Interviewer: The target is a sialate O-acetylesterase domain-containing protein from Flavobacteriaceae, and the starting design is a 65-residue minibinder.

Target: MKFGFVLFLFSFLLACTPQDLELDDPIIIVVAGQSNAVGAGNAAESATGLKNCFEYNSILNAITPLQDPVGQVDLGFEQAVTGSLSPSLALNLSKITNQEILIVQCAKGGSALHPLAEQNNWGVWGKTGGLLSNSYRKIDRALSKIAESSNSQPKLNAIIWSQGENDGEAIGKGKLTRLQYKSSLQKLINNYRNKYGAALPFIIVETGRNVSCRICDSGFEIVRQVQREVADEDNYTFIGYSETEYFEQRNWLQDPVHYNQTALNHIGETLANFLVASQIDIY

Starting design: SAREDFIQFLEAQIEQLREFLKNNKNLSPEEKEFIRKELEELEKELEEAKNGDDDFDDDEDDYYY

The predicted pose of the binder on its target:
């Protein structure tokens, strides 16, 4: 990644002339979670032609055109290396709704929902782990930025959640129970709703497989089961994508757990269609 | 501990922003000031974490074991 990182850094710097764009009442979508939410795909194969698609840049406090690699190394979060689901999501959502789309990336590879699943101090999504509070910081700054140019009070329209691999590994290895994971997921969702609205849509990309670790993979299955249970029990939590478990036989994994760009594009498109189908009131 | 992990998490963020300022010399005065204020907030949060915020332990004990 050394050569690719340096090349993208120079390209990003050269393209920094248009900076702080002004939007009026965009659809605001948070993409949060761990490495598959960060994006480990291929930007060259990511969606293009992103006319009405934007990202909040937390380092610069600016609205910028959306393009992979998305995200910033800031607030404990990461930038895609190099492609993500977000351009496909935003492009397809913009086409369907004919509205401007603002993406807020809040993702950190290797991060855990429950503290017992934490590895290497990369962050935890609970109240004491830092990532949840930093996501509040990033989201609130994005909302404040939009409020500077919006004719109405901006609101967060949905959270896309792609996470569970760390917790699945911990479950498979006997370090975390199914009930502990379920309670942590419910608390995360409630925390976002206490902050951003009681009916805030929480859209889960089901956790995929670990095709190289059988015990870990059994924990990934338990994570998927819990995600479905929470969605079934909660009127505003949804499984927006349920095909990740089949990615190995589609050749849509680029390593035992990470999705390639074909998969990430398909996730983005499917989520956009789901948001419109399930979110009639957002028009 | 959860407290020690959070302290290390904050220290890493502070280092990342200091390195960004060091490596990006073409930032506008407004961009530099925004980052400087973020550093001030993180440094305050780090000091608070070091001075014994008990909330770290209570949240981890809510789960069934």
């Amino acid at each position: 990644m050394k050569f690719g990182f340096v090349l993208f850094l120079f390209s990003f710097l050269l393209a920094c002339t248009p900076q702080d764009l002004e939007l009026d009442d965009p659809i605001i979508i948070v993409v949060a979670g761990q490495s598959n939410a960060v994006g480990a795909g291929n930007a060259a194969e990511s969606a293009t032609g992103l006319k009405n698609c934007f990202e909040y840049n937390s380092i610069l406090n600016a609205i910028t055109p959306l393009q992979d690699p998305v995200g910033q190394v800031d607030l404990g979060f990461e930038q895609a290396v190099t492609g993500s689901l977000s351009p496909s999501l935003a492009l397809n959502l913009s086409k369907i709704t004919n509205q401007e789309i603002l993406i807020v990336q809040c993702a950190k590879g290797g991060s855990a929902l429950h503290p017992l699943a934490e590895q290497n101090n990369w962050g935890v999504w609970g109240k004491t782990g830092g990532l949840l509070s930093n996501s509040y910081r990033k989201i609130d700054r994005a909302l404040s930025k939009i409020a500077e140019s919006s004719n109405s009070q901006p609101k967060l329209n949905a959270i896309i959640w792609s996470q569970g691999e760390n917790d699945g590994e911990a479950i498979g290895k006997g370090k975390l129970t199914r009930l502990q994971y379920k309670s942590s997921l419910q608390k995360l969702i409630n925390n976002y709703r206490n902050k951003y609205g009681a009916a805030l849509p929480f859209i889960i990309v089901e956790t995929g497989r670990n095709v190289s670790c059988r015990i870990c993979d059994s924990g990934f299955e338990i994570v998927r089961q819990v995600q479905r249970e929470v969605a079934d029990e909660d009127n505003y939590t949804f499984i927006g994508y349920s095909e990740t478990e089949y990615f190995e036989q589609r050749n849509w994994l680029q390593d035992p757990v990470h999705y390639n760009q074909t998969a990430l594009n398909h996730i983005g498109e499917t989520l956009a269609n789901f948001l419109v189908a399930s979110q009639i009131d957002i028009y | 501990s959860a407290r020690e992990d959070f302290i290390q998490f904050l220290e890493a963020q502070i280092e990342q922003l200091r390195e960004f300022l060091k490596n990006n010399k073409n930032l506008s005065p407004e961009e530099k000031e925004f980052i400087r204020k973020e550093l001030e907030e993180l440094e305050k949060e780090l000091e608070e974490a070091k001075n014994g915020d008990d909330d770290f332990d209570d949240d981890e004990d809510d789960y069934y074991y």

How does it sit?

Designer: All structures and outcomes here are computed, with nothing measured. The binder's first helix lays F9 against the target's G76, G123, G130 and L131. Its second helix covers target I59 and L60 and pairs glutamates with R137 and R141. Its acidic, tyrosine-rich tail reaches target H114 and K187.

Interviewer: What does the first round, F6M/E38M/D55E/Y65K, do?

Designer: It is predicted to bind worse than the start, with no reliable placement on the target. Binder F6 originally rests on target G130, Y65 on T177, and D55 grazes T128. Methionine cannot keep E38's salt bridge to target R141, a possible cost, though no replacement is tested alone.

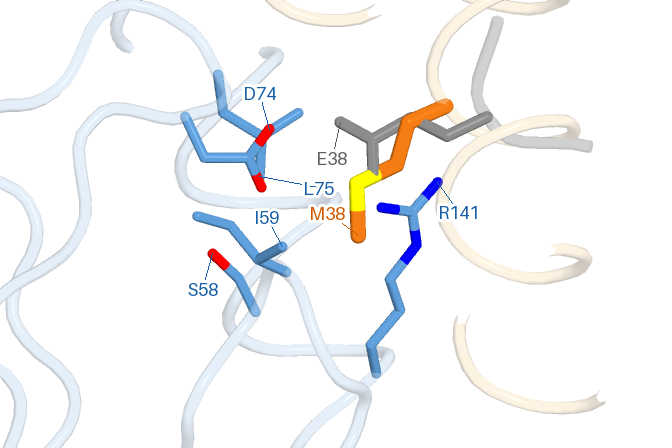
E38M near target D74 and R141, with the old side chain gray, the new one orange and target residues blue. In every panel, a dashed line is a polar contact in that particular model; a bond that most other predictions lack is treated as absent in the text.

Interviewer: And F9Y/F20P/Y64W?

Designer: The modelled interface deteriorates, and the docking becomes uncertain. Tyrosine adds a hydroxyl where binder F9 packs on target L131 and glycines. Proline may disrupt the helix where F20 meets target I59. Y64 has little contact to lose.

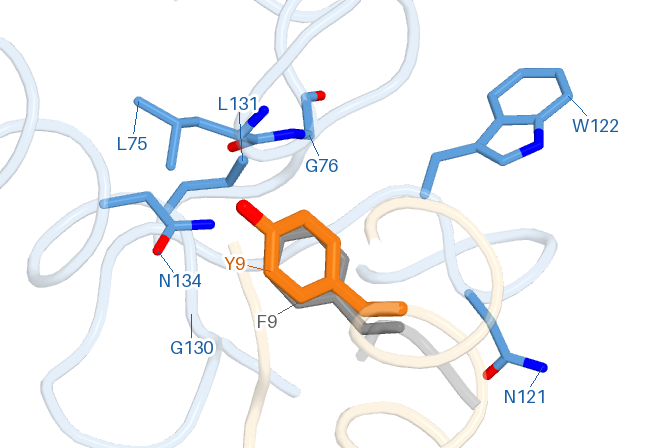
F9Y beside target G76, G130 and L131.

Interviewer: How about F9S/F34M/Y65L?

Designer: That is also predicted to bind worse, without a trustworthy pose. It strips out the rings that the binder sets against target L131, I59 and T177, so lost packing is a reasonable guess.

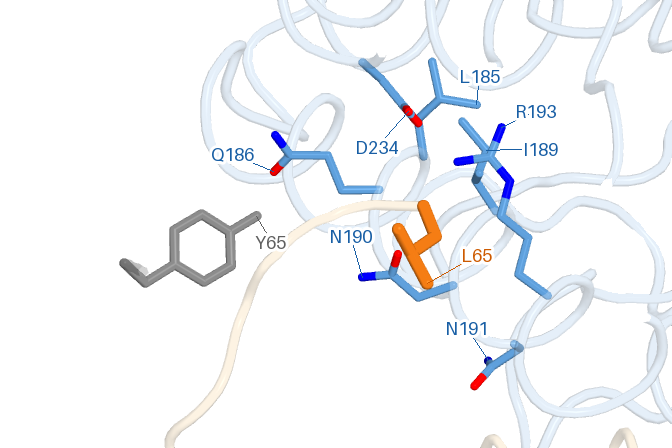
Y65L with target L185, Q186 and I189.

Interviewer: What comes of F6R/Q16R/L27R/E45L?

Designer: Predicted binding weakens, and no clear arrangement emerges. Binder Q16, which lies on target V73, becomes charged, as do F6 and L27, while leucine cannot replace E45's salt bridge to target R137. Any of these could contribute.

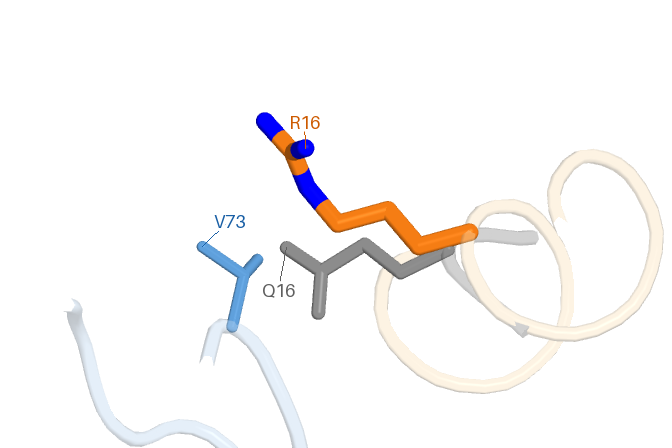
Q16R next to target V73.

Interviewer: And Q13W/F34W/F56N/Y63S?

Designer: The modelled interface gets worse and the placement is unreliable, so the start remains the current lead. Binder Q13 originally hydrogen-bonds to target N134, and Y63 to S184. Both bonds are at risk, but their effects cannot be separated from the other replacements.

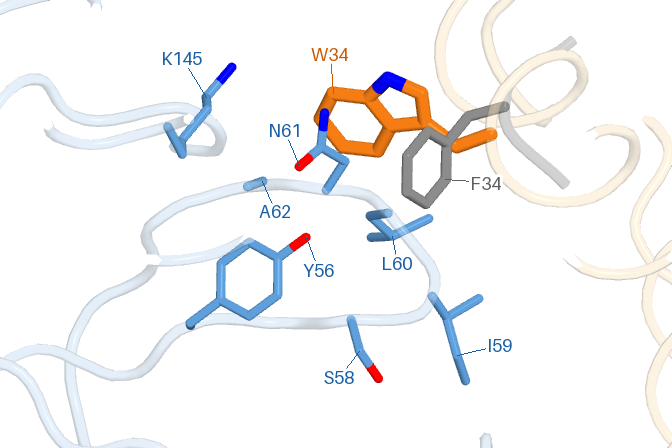
F34W among target S58, I59, L60 and N61.

Interviewer: What happens with D5K/F6K?

Designer: This pair is predicted to bind better and becomes the current lead. Binder D5 sits close to target E118, negative against negative, whereas K5 forms a salt bridge with it. K6 keeps no lasting contact where phenylalanine touched target G130. The pose shifts, and binder F9 loses target G123 while Q13 loses G76. Turning repulsion into attraction probably outweighs those losses, although the two replacements arrive together.

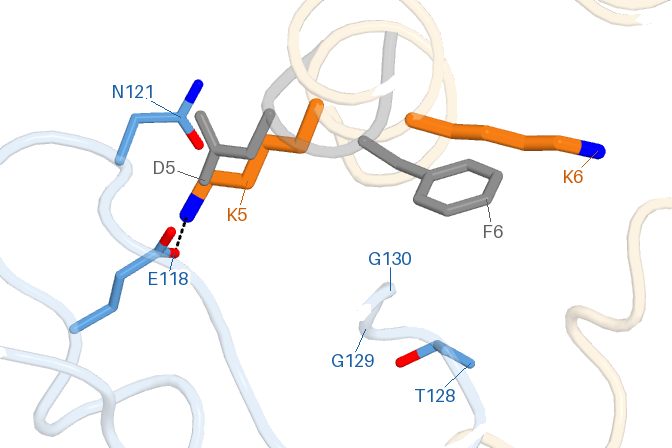
D5K/F6K near target E118, N121 and G130.

Interviewer: On that design, what about F9W/L27F/E31R/Y63H?

Designer: The modelled interface deteriorates, leaving no dependable pose. Tryptophan may be too bulky where binder F9 meets target G130 and L131. Yet E31 on target L60 and Y63 on H114 and P115 change too, so the cause stays open.

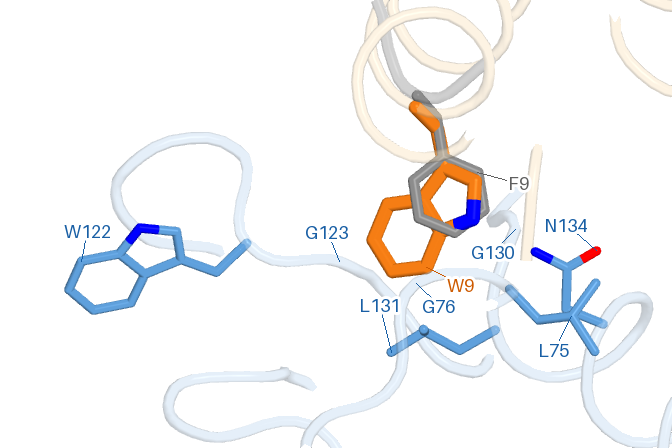
F9W beside target W122, G130 and L131.

Interviewer: And L27M/E38Y/L42M/E45A?

Designer: It is predicted to bind far worse, and its position cannot be trusted. Binder L27 and L42 only brush the target, but E38 and E45 form salt bridges with target R141 and R137. Removing both acids plausibly leaves those arginines short of partners.

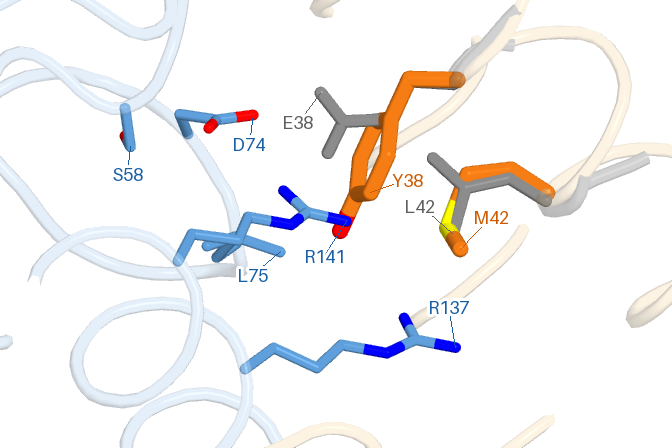
E38Y/L42M near target L75, R137 and R141.

Interviewer: How does F20Y/Y63Q/Y64F/Y65D fare?

Designer: The modelled interface improves, making this the current lead. Binder Y20 keeps phenylalanine's contact with target I59. Q63 gives up tyrosine's hold on target H114 and P115, and F64 takes over that packing, whereas Y64 lay on L116. Position 65 has no stable contact before or after. The tail seems to exchange one ring for another, which does not clearly explain the gain.

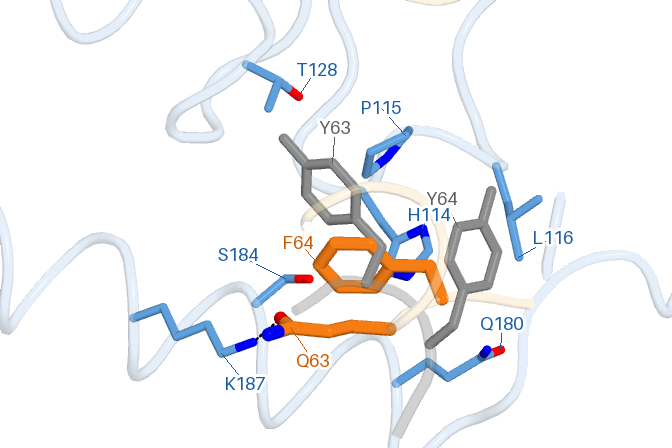
Y63Q/Y64F with target H114, P115, L116 and K187.

Interviewer: What does Y20W/E38K do?

Designer: Predicted binding falls sharply, with no credible docking. Lysine puts a positive charge where binder E38 pairs with target R141, so repulsion is a likely factor. The larger ring at position 20 could also fit poorly against target I59.

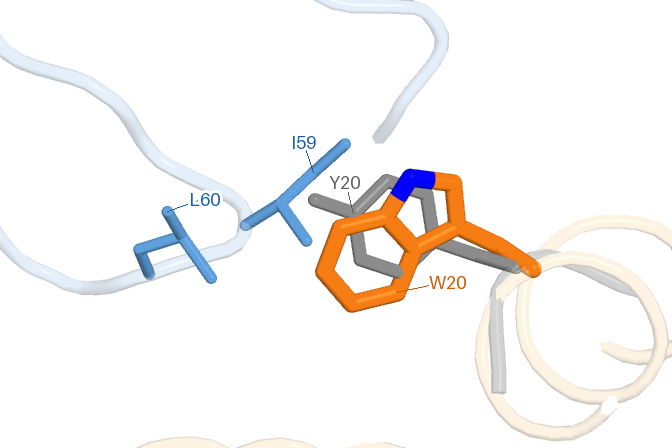
Y20W beside target I59 and L60.

Interviewer: And Q13N alone?

Designer: It is predicted to bind far worse. Binder Q13 packs on target L75 and hydrogen-bonds to N134. Asparagine, one carbon shorter, loses both and bonds to the backbone of target G76 instead. Binder K5 also slips off target N121, though F34 gains R141. In this setting, the shorter amide apparently settles on a less useful partner.

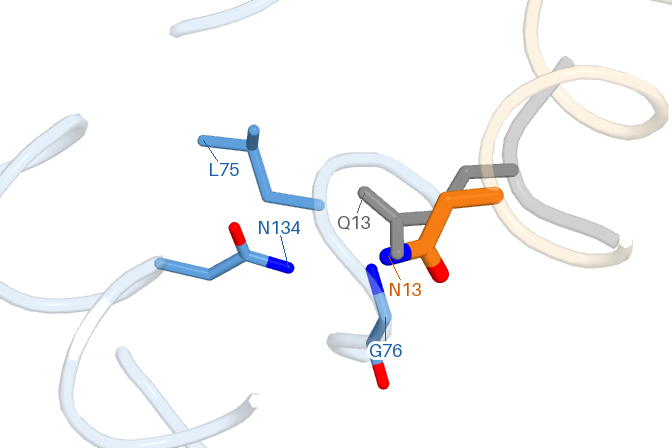
Q13N with target L75, G76 and N134.

Interviewer: What about E38T?

Designer: The modelled interface improves, and this becomes the current lead. The salt bridge to target R141 gives way to a hydrogen bond and packing from threonine, and binder F34 now packs on that arginine too. A small polar side chain may let the helix nestle closer. It also removes an acid that sat near target D74 in the starting design.

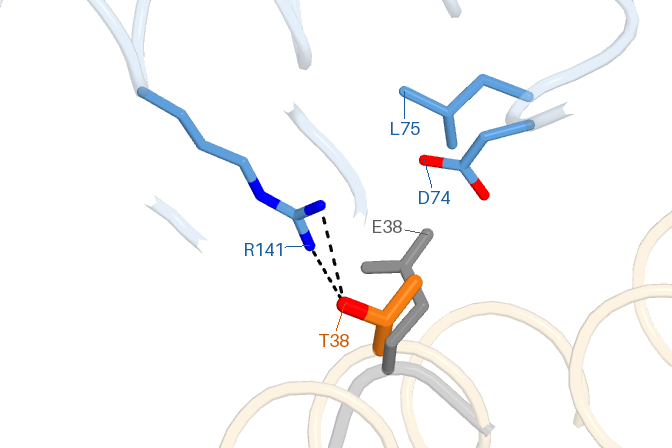
E38T near target D74, L75 and R141.

Interviewer: And Q13N on this background?

Designer: Now it is predicted to bind better, and it is carried forward. N13 keeps glutamine's contacts with target L75 and N134. Binder F9 regains target G123, L42 reaches L75 and F64 meets H114, although K5 loses its packing on N121. The only sequence difference from the earlier attempt is T38, which perhaps seats the helices so that the shorter amide can reach N134.

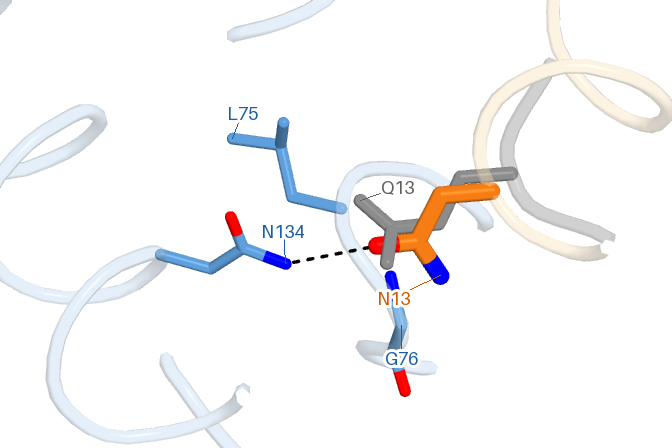
Q13N with target L75, G76 and N134.

Interviewer: What follows from A2L/F34W/E45D?

Designer: The modelled interface improves, so this takes over as the current lead. Binder A2 only grazes target T128, while leucine packs on it and on P115. W34 loses target I59 but keeps L60, N61 and R141, and hydrogen-bonds to the backbone of S58, something phenylalanine's ring cannot do. D45 preserves the salt bridge to target R137. Elsewhere, gains include binder F9 on target W122, and losses include Q8's bond to target N121. The credit is shared, but F34W's earlier appearance in a losing group evidently does not rule it out.

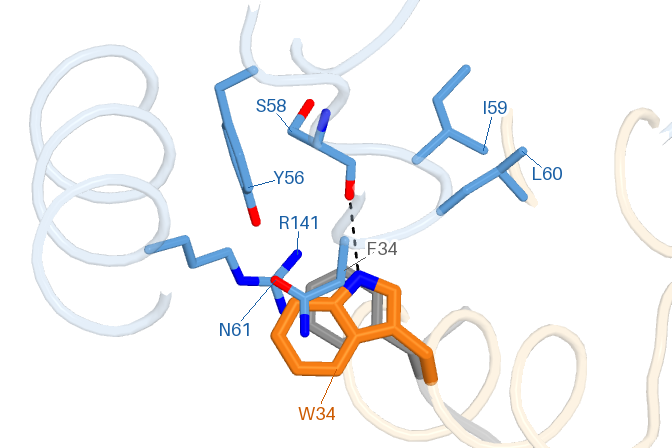
F34W among target S58, L60, N61 and R141.

Interviewer: And F9P/N13I/E31W/F64L?

Designer: It is predicted to bind much worse, with no convincing pose. Proline removes binder F9's broadly packed ring and may distort its helix, while isoleucine cannot make N13's hydrogen bond to target N134. The residues resting on target L60 and P115 change as well.

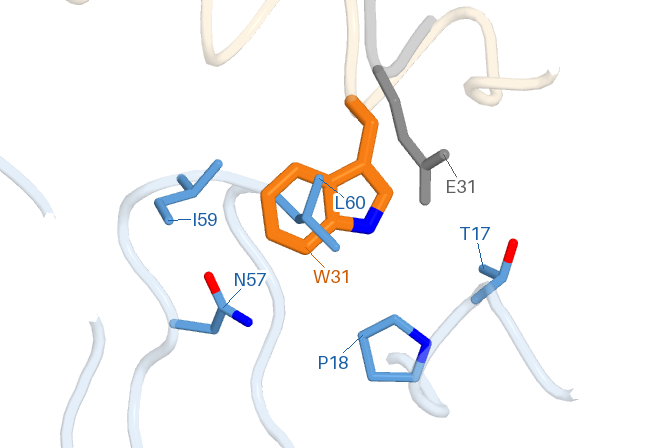
E31W near target I59 and L60.

Interviewer: Which design is best overall?

Designer: The one from round 14, carrying A2L/D5K/F6K/Q13N/F20Y/F34W/E38T/E45D/Y63Q/Y64F/Y65D. It is predicted to bind far better than the start, with a confidently modelled interface.

Final design: SLREKKIQFLEANIEQLREYLKNNKNLSPEEKEWIRKTLEELEKDLEEAKNGDDDFDDDEDDQFD

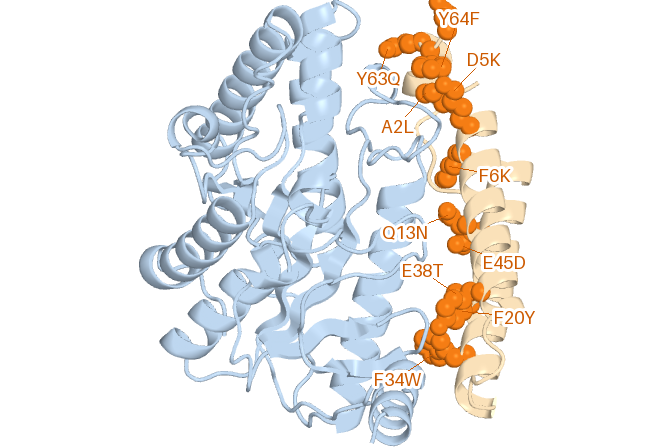
The final complex, with the target pale blue, the binder pale orange and side chains that differ from the start as orange spheres.

Interviewer: What does this target want from a binder?

Designer: On the first helix, the predictions favor leucine at 2 against target P115 and T128, lysine at 5 opposite E118, and phenylalanine at 9 against W122, L131 and nearby glycines. Position 13 suits an amide that reaches target N134, with asparagine favored only alongside T38, and tyrosine at 20 covers target I59.

On the second helix, they favor tryptophan at 34 by target S58 and L60, threonine at 38 against R141, and acids at 41 and 45 facing the arginines. In the tail, F64 packs on target P115 and L116.

They lean against like charges across the interface, prolines in the first helix, replacing F9, and giving up the acid at 45. Those warnings come from grouped replacements, so each remains an inference.